Mutations in an antibody Fv against glycine cleavage system H protein

The target is a bacterial glycine cleavage system H protein, the lipoyl carrier of that system. The site spans helix, strand and loop segments and mixes small hydrophobic residues with charged ones.

Target sequence: MKYTESHEWIDLEGSIGTVGVTDYAQKELGDIVYVELPEVGKEVNAGDEIAVLESTKAAADIYAPVSGTIIEVNEVLNDQPEEINISPMDDGWLFKIELKDKDELDQLMSQSEYLETVQ

Starting Fv: VH: QVQLLESGGKLVKPGGSLRLSCAASGFTDEKYFEIWIRQAPGKGLEWISYILHDGNIKIYADSLMGRFTISRDNAKNSLYLQMNSLRTEDTAVYYCARADKIRINKMFSLYIIKHWGQGTLVTVSS VL: DIVMTQSPLSLPVTPGEPASISCRSSQSLVNSNGYNLLEWYLQKPGQSPQLLIYLGSTRLSGVPDRFSGSGSGTDFTLKISRVEAEDAGVYYCMQNLQPNRTFGGGTKVEIK

Co-folded model of the target and the binder:
């Protein structure tokens, strides 16, 4: 599992990465009430703004951790956005991306590196 | 030039109903909350209700829940407050306000109230 | 609800002298990033409120530097280093930690 400085995680299985936000990020936002998910089939570059999480006091912009094509979104979040608060690292995943270049993962943080940034 | 302009304040009897309007102009932001805040004569500010720009989030002060309804018309760029079962303690100047999204860091933004209308007076009296 | 308590209720000030306004919250306003989710507003006579300070100490663009916010957690202060006649009005603190935002009762600054 790899992490970004903007608090996304990506978990790779084959060429497909599952992406969500960290427990730290969901705590900072508070109760999430709305999610803007990307369109399936969208091609993105690493660092592109591709989703938004909204709470009653704050918003979070979600950036693509890697380049690729969006192949799936977590449709449950359209009705149950609080899953991001309840299970950010599991059922609260946001989207799945088919990686264009697996070497981009080498630029991301390990868990230990990430945990040092959020002390 | 950005502007918020309230209208619809008038004298009503207890138990009556009234709808306030707020017209917004000159704004370019796509992400914001719109807000009703009131001020009773000689008293402080009281938050009433928020609505997200797309209408998906509506929040009410606990003391007013069930009597007031916030709404907006995106085509007219207008905010509304429907007030029912009015009481004498609802007598106040009613302000519309807009909280803009202000970036805190790369990921996070906060909604901060930067813009206020001039207010419209509602008087609830027998 | 988070209760916001301001003191003093009224503050007469001689022009050119400093002023200090206290705001206390019933619970901490600090988020996990260390930001204080507290705002200061001024309502001048006959006008709508205007934002002065957010995040406890950040001045809104265009607010004179004689205004400064300080404090953390539950105890906050607004200072005016040299009060001017245009500073007269009622000052409010507001917490922006919870969706149900709450204001302090206000502090009236009068120029003597």
């Amino acid at each position: 599992m790899k992490y970004t400085e903007s608090h996304e995680w990506i978990d790779l299985e084959g060429s497909i990465g599952t992406v969500g936000v960290t427990d730290y990020a969901q705590k900072e936002l508070g109760d999430i009430v709305y999610v803007e998910l990307p369109e399936v089939g969208k091609e993105v570059n690493a660092g592109d703004e591709i989703a938004v999480l909204e709470s009653t006091k704050a918003a979070a912009d979600i950036y693509a951790p890697v380049s690729g094509t969006i192949i799936e979104v977590n449709e449950v979040l359209n009705d149950q956005p609080e899953e991001i608060n309840i299970s950010p690292m599991d059922d609260g995943w946001l989207f799945k991306i088919e990686l264009k270049d697996k070497d981009e993962l080498d630029q991301l943080m390990s868990q230990s590196e990430y945990l040092e940034t959020v002390q | 030039q950005v502007q918020l302009l309230e209208s619809g304040g008038k004298l009503v009897k207890p138990g009556g109903s009234l709808r306030l309007s707020c017209a917004a102009s000159g704004f370019t932001d796509e992400k914001y909350f719109e807000i009703w805040i009131r001020q009773a004569p000689g008293k402080g500010l009281e938050w009433i209700s928020y609505i997200l720009h797309d209408g998906n989030i509506k929040i009410y002060a606990d003391s007013l829940m069930g009597r007031f309804t916030i709404s907006r018309d995106n085509a007219k760029n207008s905010l509304y407050l429907q007030m029912n079962s009015l009481r004498t303690e609802d007598t106040a100047v009613y302000y519309c306000a807009r909280a803009d999204k202000i970036r805190i860091n790369k990921m996070f933004s906060l909604y901060i109230i930067k813009h206020w209308g001039q207010g419209t007076l509602v008087t609830v009296s027998s | 609800d988070i209760v916001m308590t301001q003191s003093p209720l009224s503050l007469p000030v001689t022009p050119g002298e400093p002023a200090s306004i206290s705001c206390r919250s019933s619970q901490s306003l600090v988020n996990s990033n260390g930001y204080n989710l507290l705002e200061w507003y001024l309502q001048k006579p006959g006008q709508s409120p205007q934002l002065l300070i957010y995040l406890g100490s950040t001045r809104l663009s265009g607010v004179p530097d004689r205004f400064s916010g300080s404090g953390s957690g539950t105890d906050f202060t607004l200072k005016i280093s040299r009060v001017e006649a245009e500073d007269a009005g009622v000052y409010y603190c507001m917490q922006n930690l919870q969706p149900n935002r709450t204001f302090g009762g206000g502090t009236k600054v009068e120029i003597k």

All structures and outcomes here are computed, so each verdict reflects a predicted interface score and no measured affinity. Numbering runs sequentially along each chain and follows no antibody scheme. Antibody residues are marked VH or VL, and unmarked residues belong to the target. Each mutant is compared with the working design, initially the starting Fv.

VH F108N replaces a CDR-H3 phenylalanine that rests against A25, E28, L29 and A60. The mutant comes out far behind in the prediction and is dropped. No reliable bound arrangement emerges, so its contacts cannot be read. A small polar amide is probably a poor substitute for a ring on this largely nonpolar patch.

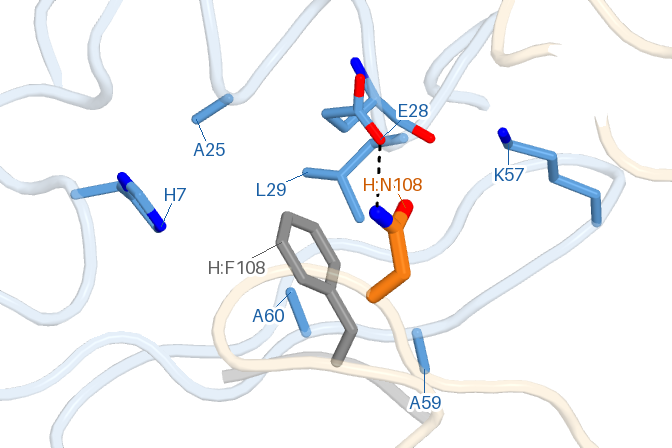
VH F108N, with the old side chain in gray, the new one in orange, and target residues including A25, E28, L29 and A60 in blue. The close-ups each come from a single predicted structure, whose polar contacts are dashed; the text goes by what most predictions agree on, which may be fewer bonds.

VL L37Y alters a CDR-L1 leucine that only grazes K57. The mutation is predicted to improve binding and enters the working design. The tyrosine lies against K57, suggesting that the ring reaches the lysine's aliphatic stem better than leucine does. Nearby, VL N31 gains a hydrogen bond to the E28 backbone, while VL N33 loses one to Y24.

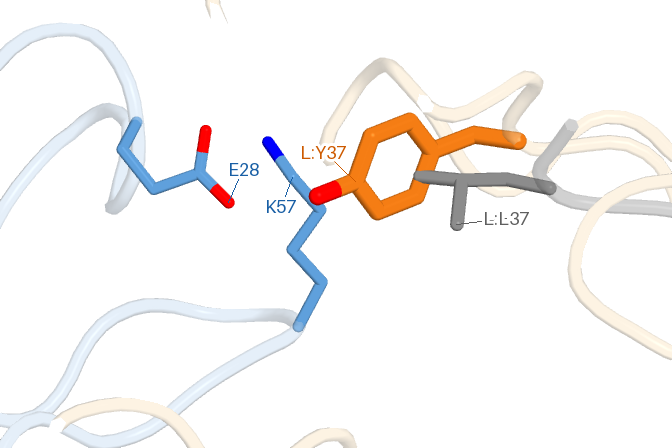
VL L37Y with target residues E28 and K57.

VH I59T + VH K101Y changes a CDR-H2 isoleucine that contacts T56 and a CDR-H3 lysine that contacts A59. The pair is computed to be strongly unfavorable and is discarded. The Fv cannot be placed on the target with confidence. Lost hydrophobic surface or crowding by the new ring could be responsible, but the two effects cannot be separated.

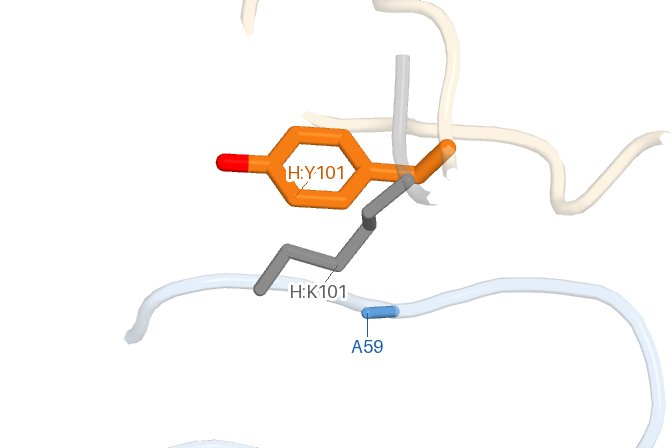
VH K101Y beside target residue A59.

VH L110V shortens a CDR-H3 leucine in marginal contact with K57 and A58. The prediction is essentially level, and leucine stays. Valine touches the same residues just as lightly. New contacts of VH L52 with Y34 and VH M107 with S6 may offset a lost hydrogen bond between the VL L97 backbone and K57.

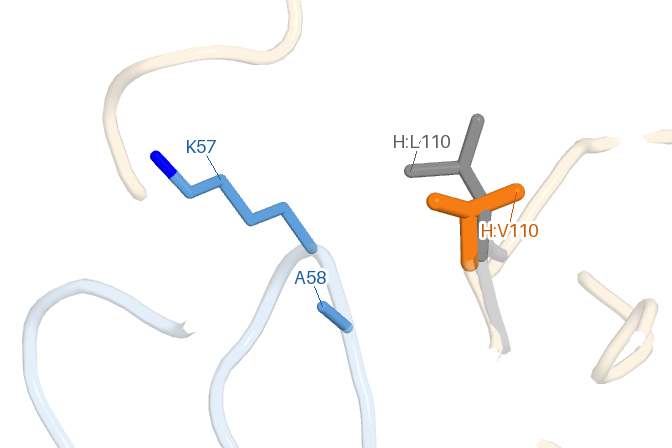
VH L110V with target residues K57 and A58.

VL S32T adds a methyl group to a CDR-L1 serine that skims Y24, K27 and E28. The mutant scores about the same and is not adopted. Threonine only brushes K27 and E28, so the methyl apparently finds little to cover.

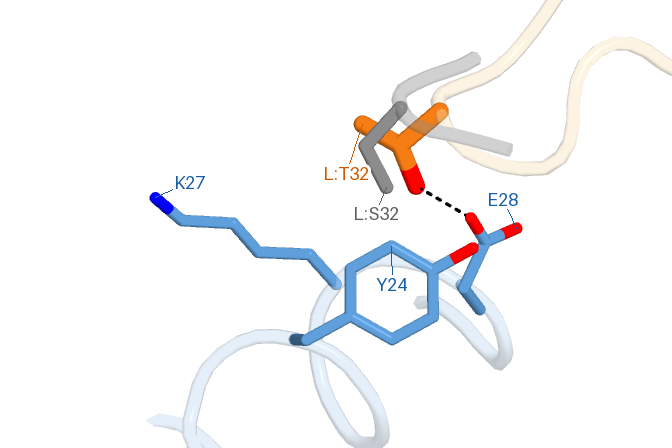
VL S32T near target residues Y24, K27 and E28.

VH N56M exchanges a CDR-H2 asparagine lying against Y34 for a longer, nonpolar residue. The mutation is computed to be neutral, leaving the working design unchanged. Methionine keeps the same partner and finds no other, which may be why its hydrophobicity adds nothing.

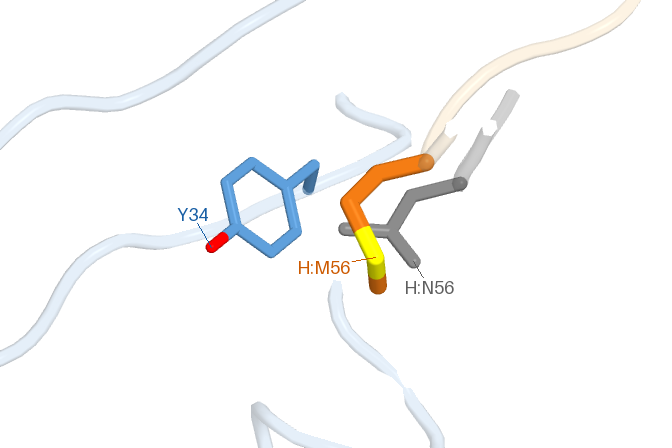
VH N56M beside target residue Y34.

VH M107W replaces a CDR-H3 methionine that contacts H7, A25 and A60 and forms a main-chain hydrogen bond with D61. This mutant comes out far ahead in the prediction and becomes the working design. Tryptophan retains those interactions, extends to S6 and E28, and hydrogen-bonds to H7. The broad indole probably fills this region more completely while supplying a polar group. That appears to outweigh the loss of the VH N56 contact with Y34, the VH I59 contact with T56 and the VL N31 bond to the E28 backbone.

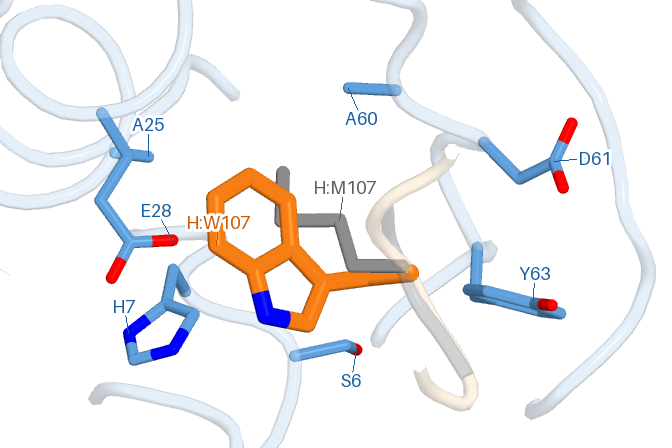
VH M107W among target residues including S6, H7, A25, E28, A60 and D61.

VH W107I puts a compact, branched side chain in place of the indole spanning S6, H7, A25, E28 and A60. It is far inferior by the score, and tryptophan is retained. Isoleucine keeps only the S6 contact and the main-chain bond to D61, and VH K106 no longer rests on Y63. Several contacts return elsewhere, but hydrophobicity without reach seems insufficient here.

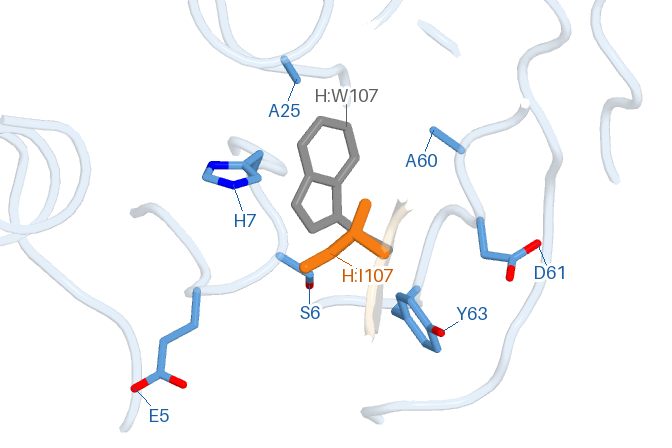
VH W107I with target residues including S6, H7, A25, A60, D61 and Y63.

VH Y50T + VL Y37Q removes two tyrosines. The first, in CDR-H2, lies on T56 and hydrogen-bonds to its backbone, while the second lies on K57 and by now bonds to the E28 backbone. The combination is predicted to impair binding and is set aside. VH T50 has no stable partner and VL Q37 scarcely reaches K57, although VH I59 regains T56 and VL N31 bonds to E28. Lost aromatic packing is a plausible cause, with each mutation's share unknown.

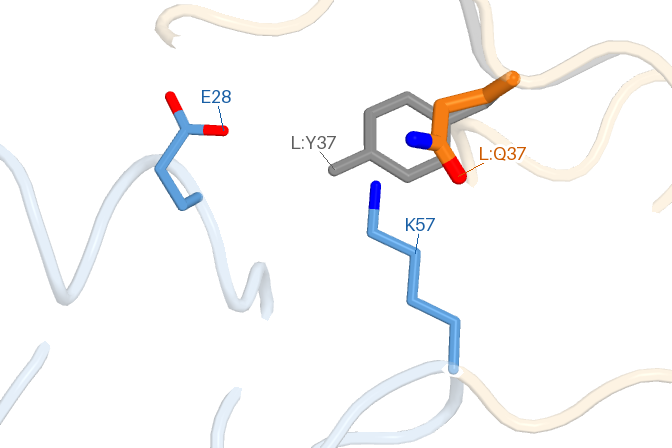
VL Y37Q with target residues E28 and K57.

VL R101K changes a CDR-L3 arginine that hydrogen-bonds to the T56 backbone. Predicted binding hardly moves, and arginine remains. Lysine loses the bond and sits at the edge of T56 and K57, while VL P99 picks up D31. The bond therefore seems either minor or readily compensated.

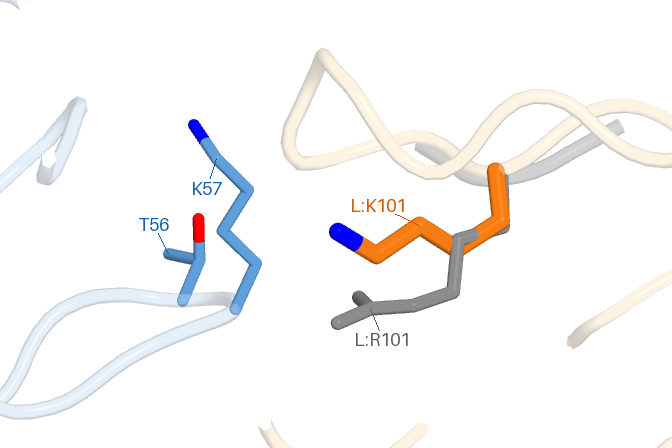
VL R101K near target residues T56 and K57.

VL Y37F strips the hydroxyl from the tyrosine that contacts K57 and bonds to the E28 backbone. The two designs are comparable by the score, so tyrosine is kept. Phenylalanine loses the bond but still covers K57, and contacts appear between VH I59 and T56 and between VH W107 and L29. Taken with the leucine and glutamine variants, this suggests that the ring matters more than the hydroxyl.

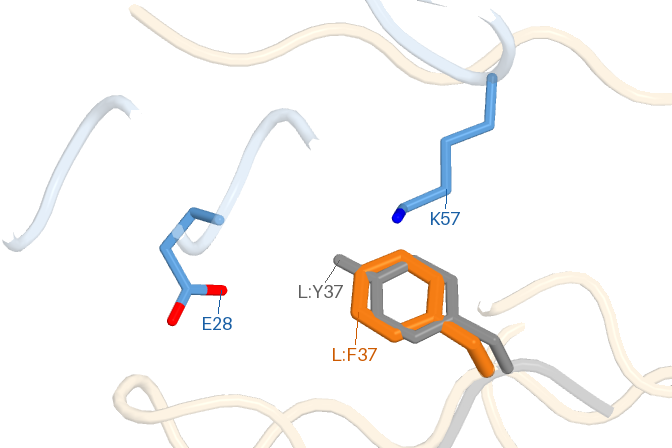
VL Y37F beside target residues E28 and K57.

VH L110M substitutes an unbranched side chain for the leucine that lightly touches K57 and A58. The mutant comes out behind in the prediction and is not carried forward. Methionine makes the same faint contacts, so they do not explain the result. Since valine is tolerated, a branched, less flexible residue may support the loop better.

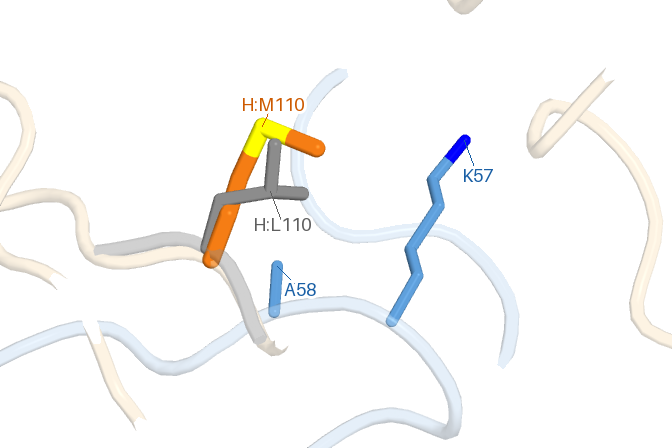
VH L110M with target residues K57 and A58.

VH F33W + VL N33S enlarges a CDR-H1 phenylalanine that just reaches S55 and shortens a CDR-L1 asparagine that contacts and hydrogen-bonds to E28. The pair is computed to be favorable, and both mutations join the working design. Tryptophan covers V33, S55 and T56 and bonds to the S55 backbone, while serine keeps the E28 interactions and adds a bond from its own backbone. Contacts also form between VH Y111 and E54 and between VL Y37 and E28, and VL P99 trades T56 for D31. Either the wider ring or the added bonding at E28 could account for the gain, as neither mutation is tested alone.

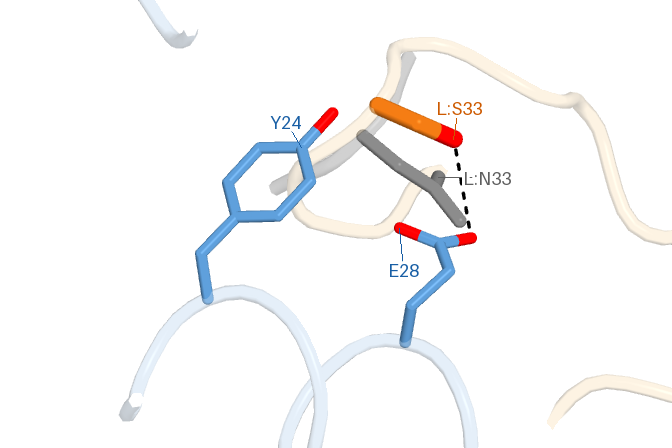
VL N33S with target residues Y24 and E28.

VH W107K introduces a long, charged side chain where tryptophan contacts S6, H7, A25, E28 and A60. The mutation is predicted to impair binding, and tryptophan stays. Lysine forms a salt bridge with E8, lies along S6, H7 and D61, and bonds to the S6 and D61 backbones. It leaves A25, E28 and A60, however. VH F108 gives up A58 for A25 and A60, and VL S33 and VL Y37 lose their packing against E28. The polar interactions probably repay only part of the lost ring surface, consistent with a milder setback than for isoleucine.

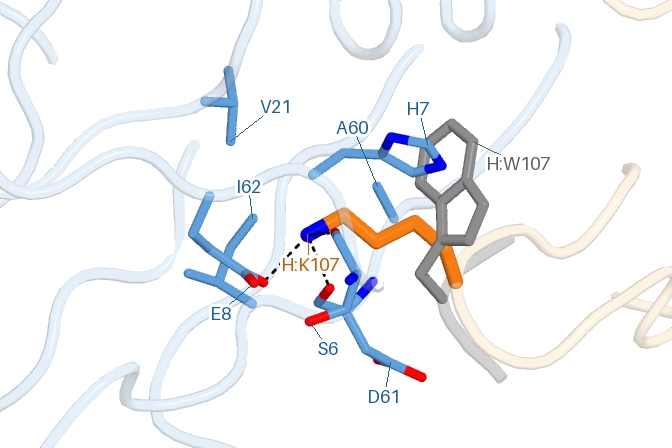
VH W107K among target residues including S6, H7, E8, A60 and D61.

The best design overall carries VH F33W + VH M107W + VL N33S + VL L37Y. It is far superior to the starting Fv by the score, and its interface is predicted with confidence.

Final Fv: VH: QVQLLESGGKLVKPGGSLRLSCAASGFTDEKYWEIWIRQAPGKGLEWISYILHDGNIKIYADSLMGRFTISRDNAKNSLYLQMNSLRTEDTAVYYCARADKIRINKWFSLYIIKHWGQGTLVTVSS VL: DIVMTQSPLSLPVTPGEPASISCRSSQSLVNSSGYNYLEWYLQKPGQSPQLLIYLGSTRLSGVPDRFSGSGSGTDFTLKISRVEAEDAGVYYCMQNLQPNRTFGGGTKVEIK

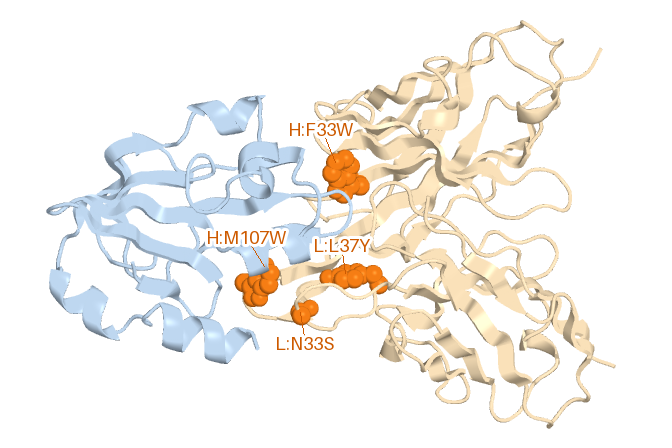
The final complex, with the target in pale blue, the Fv in pale orange and side chains that differ from the start as orange spheres.

The predictions favor a CDR-H3 that pairs its backbone with the target's, through VH W107 with D61, VH S109 with A59 and VH Y111 with K57. The clearest side-chain preferences are tryptophan at VH 107, covering H7, A25 and A60, and phenylalanine at VH 108 against E28 and L29. An aromatic ring at VL 37 suits K57, and VH W33 and VL S33 are favored as a pair. Salt bridges from VH K31 to E36 and VH R103 to D61 are present but untested. The mutations tried at VH 56, VL 32 and VL 101 make little computed difference. The predictions argue against giving up the ring at VH 107, a small polar residue at VH 108 and methionine at VH 110, as well as the combinations VH I59T + VH K101Y and VH Y50T + VL Y37Q.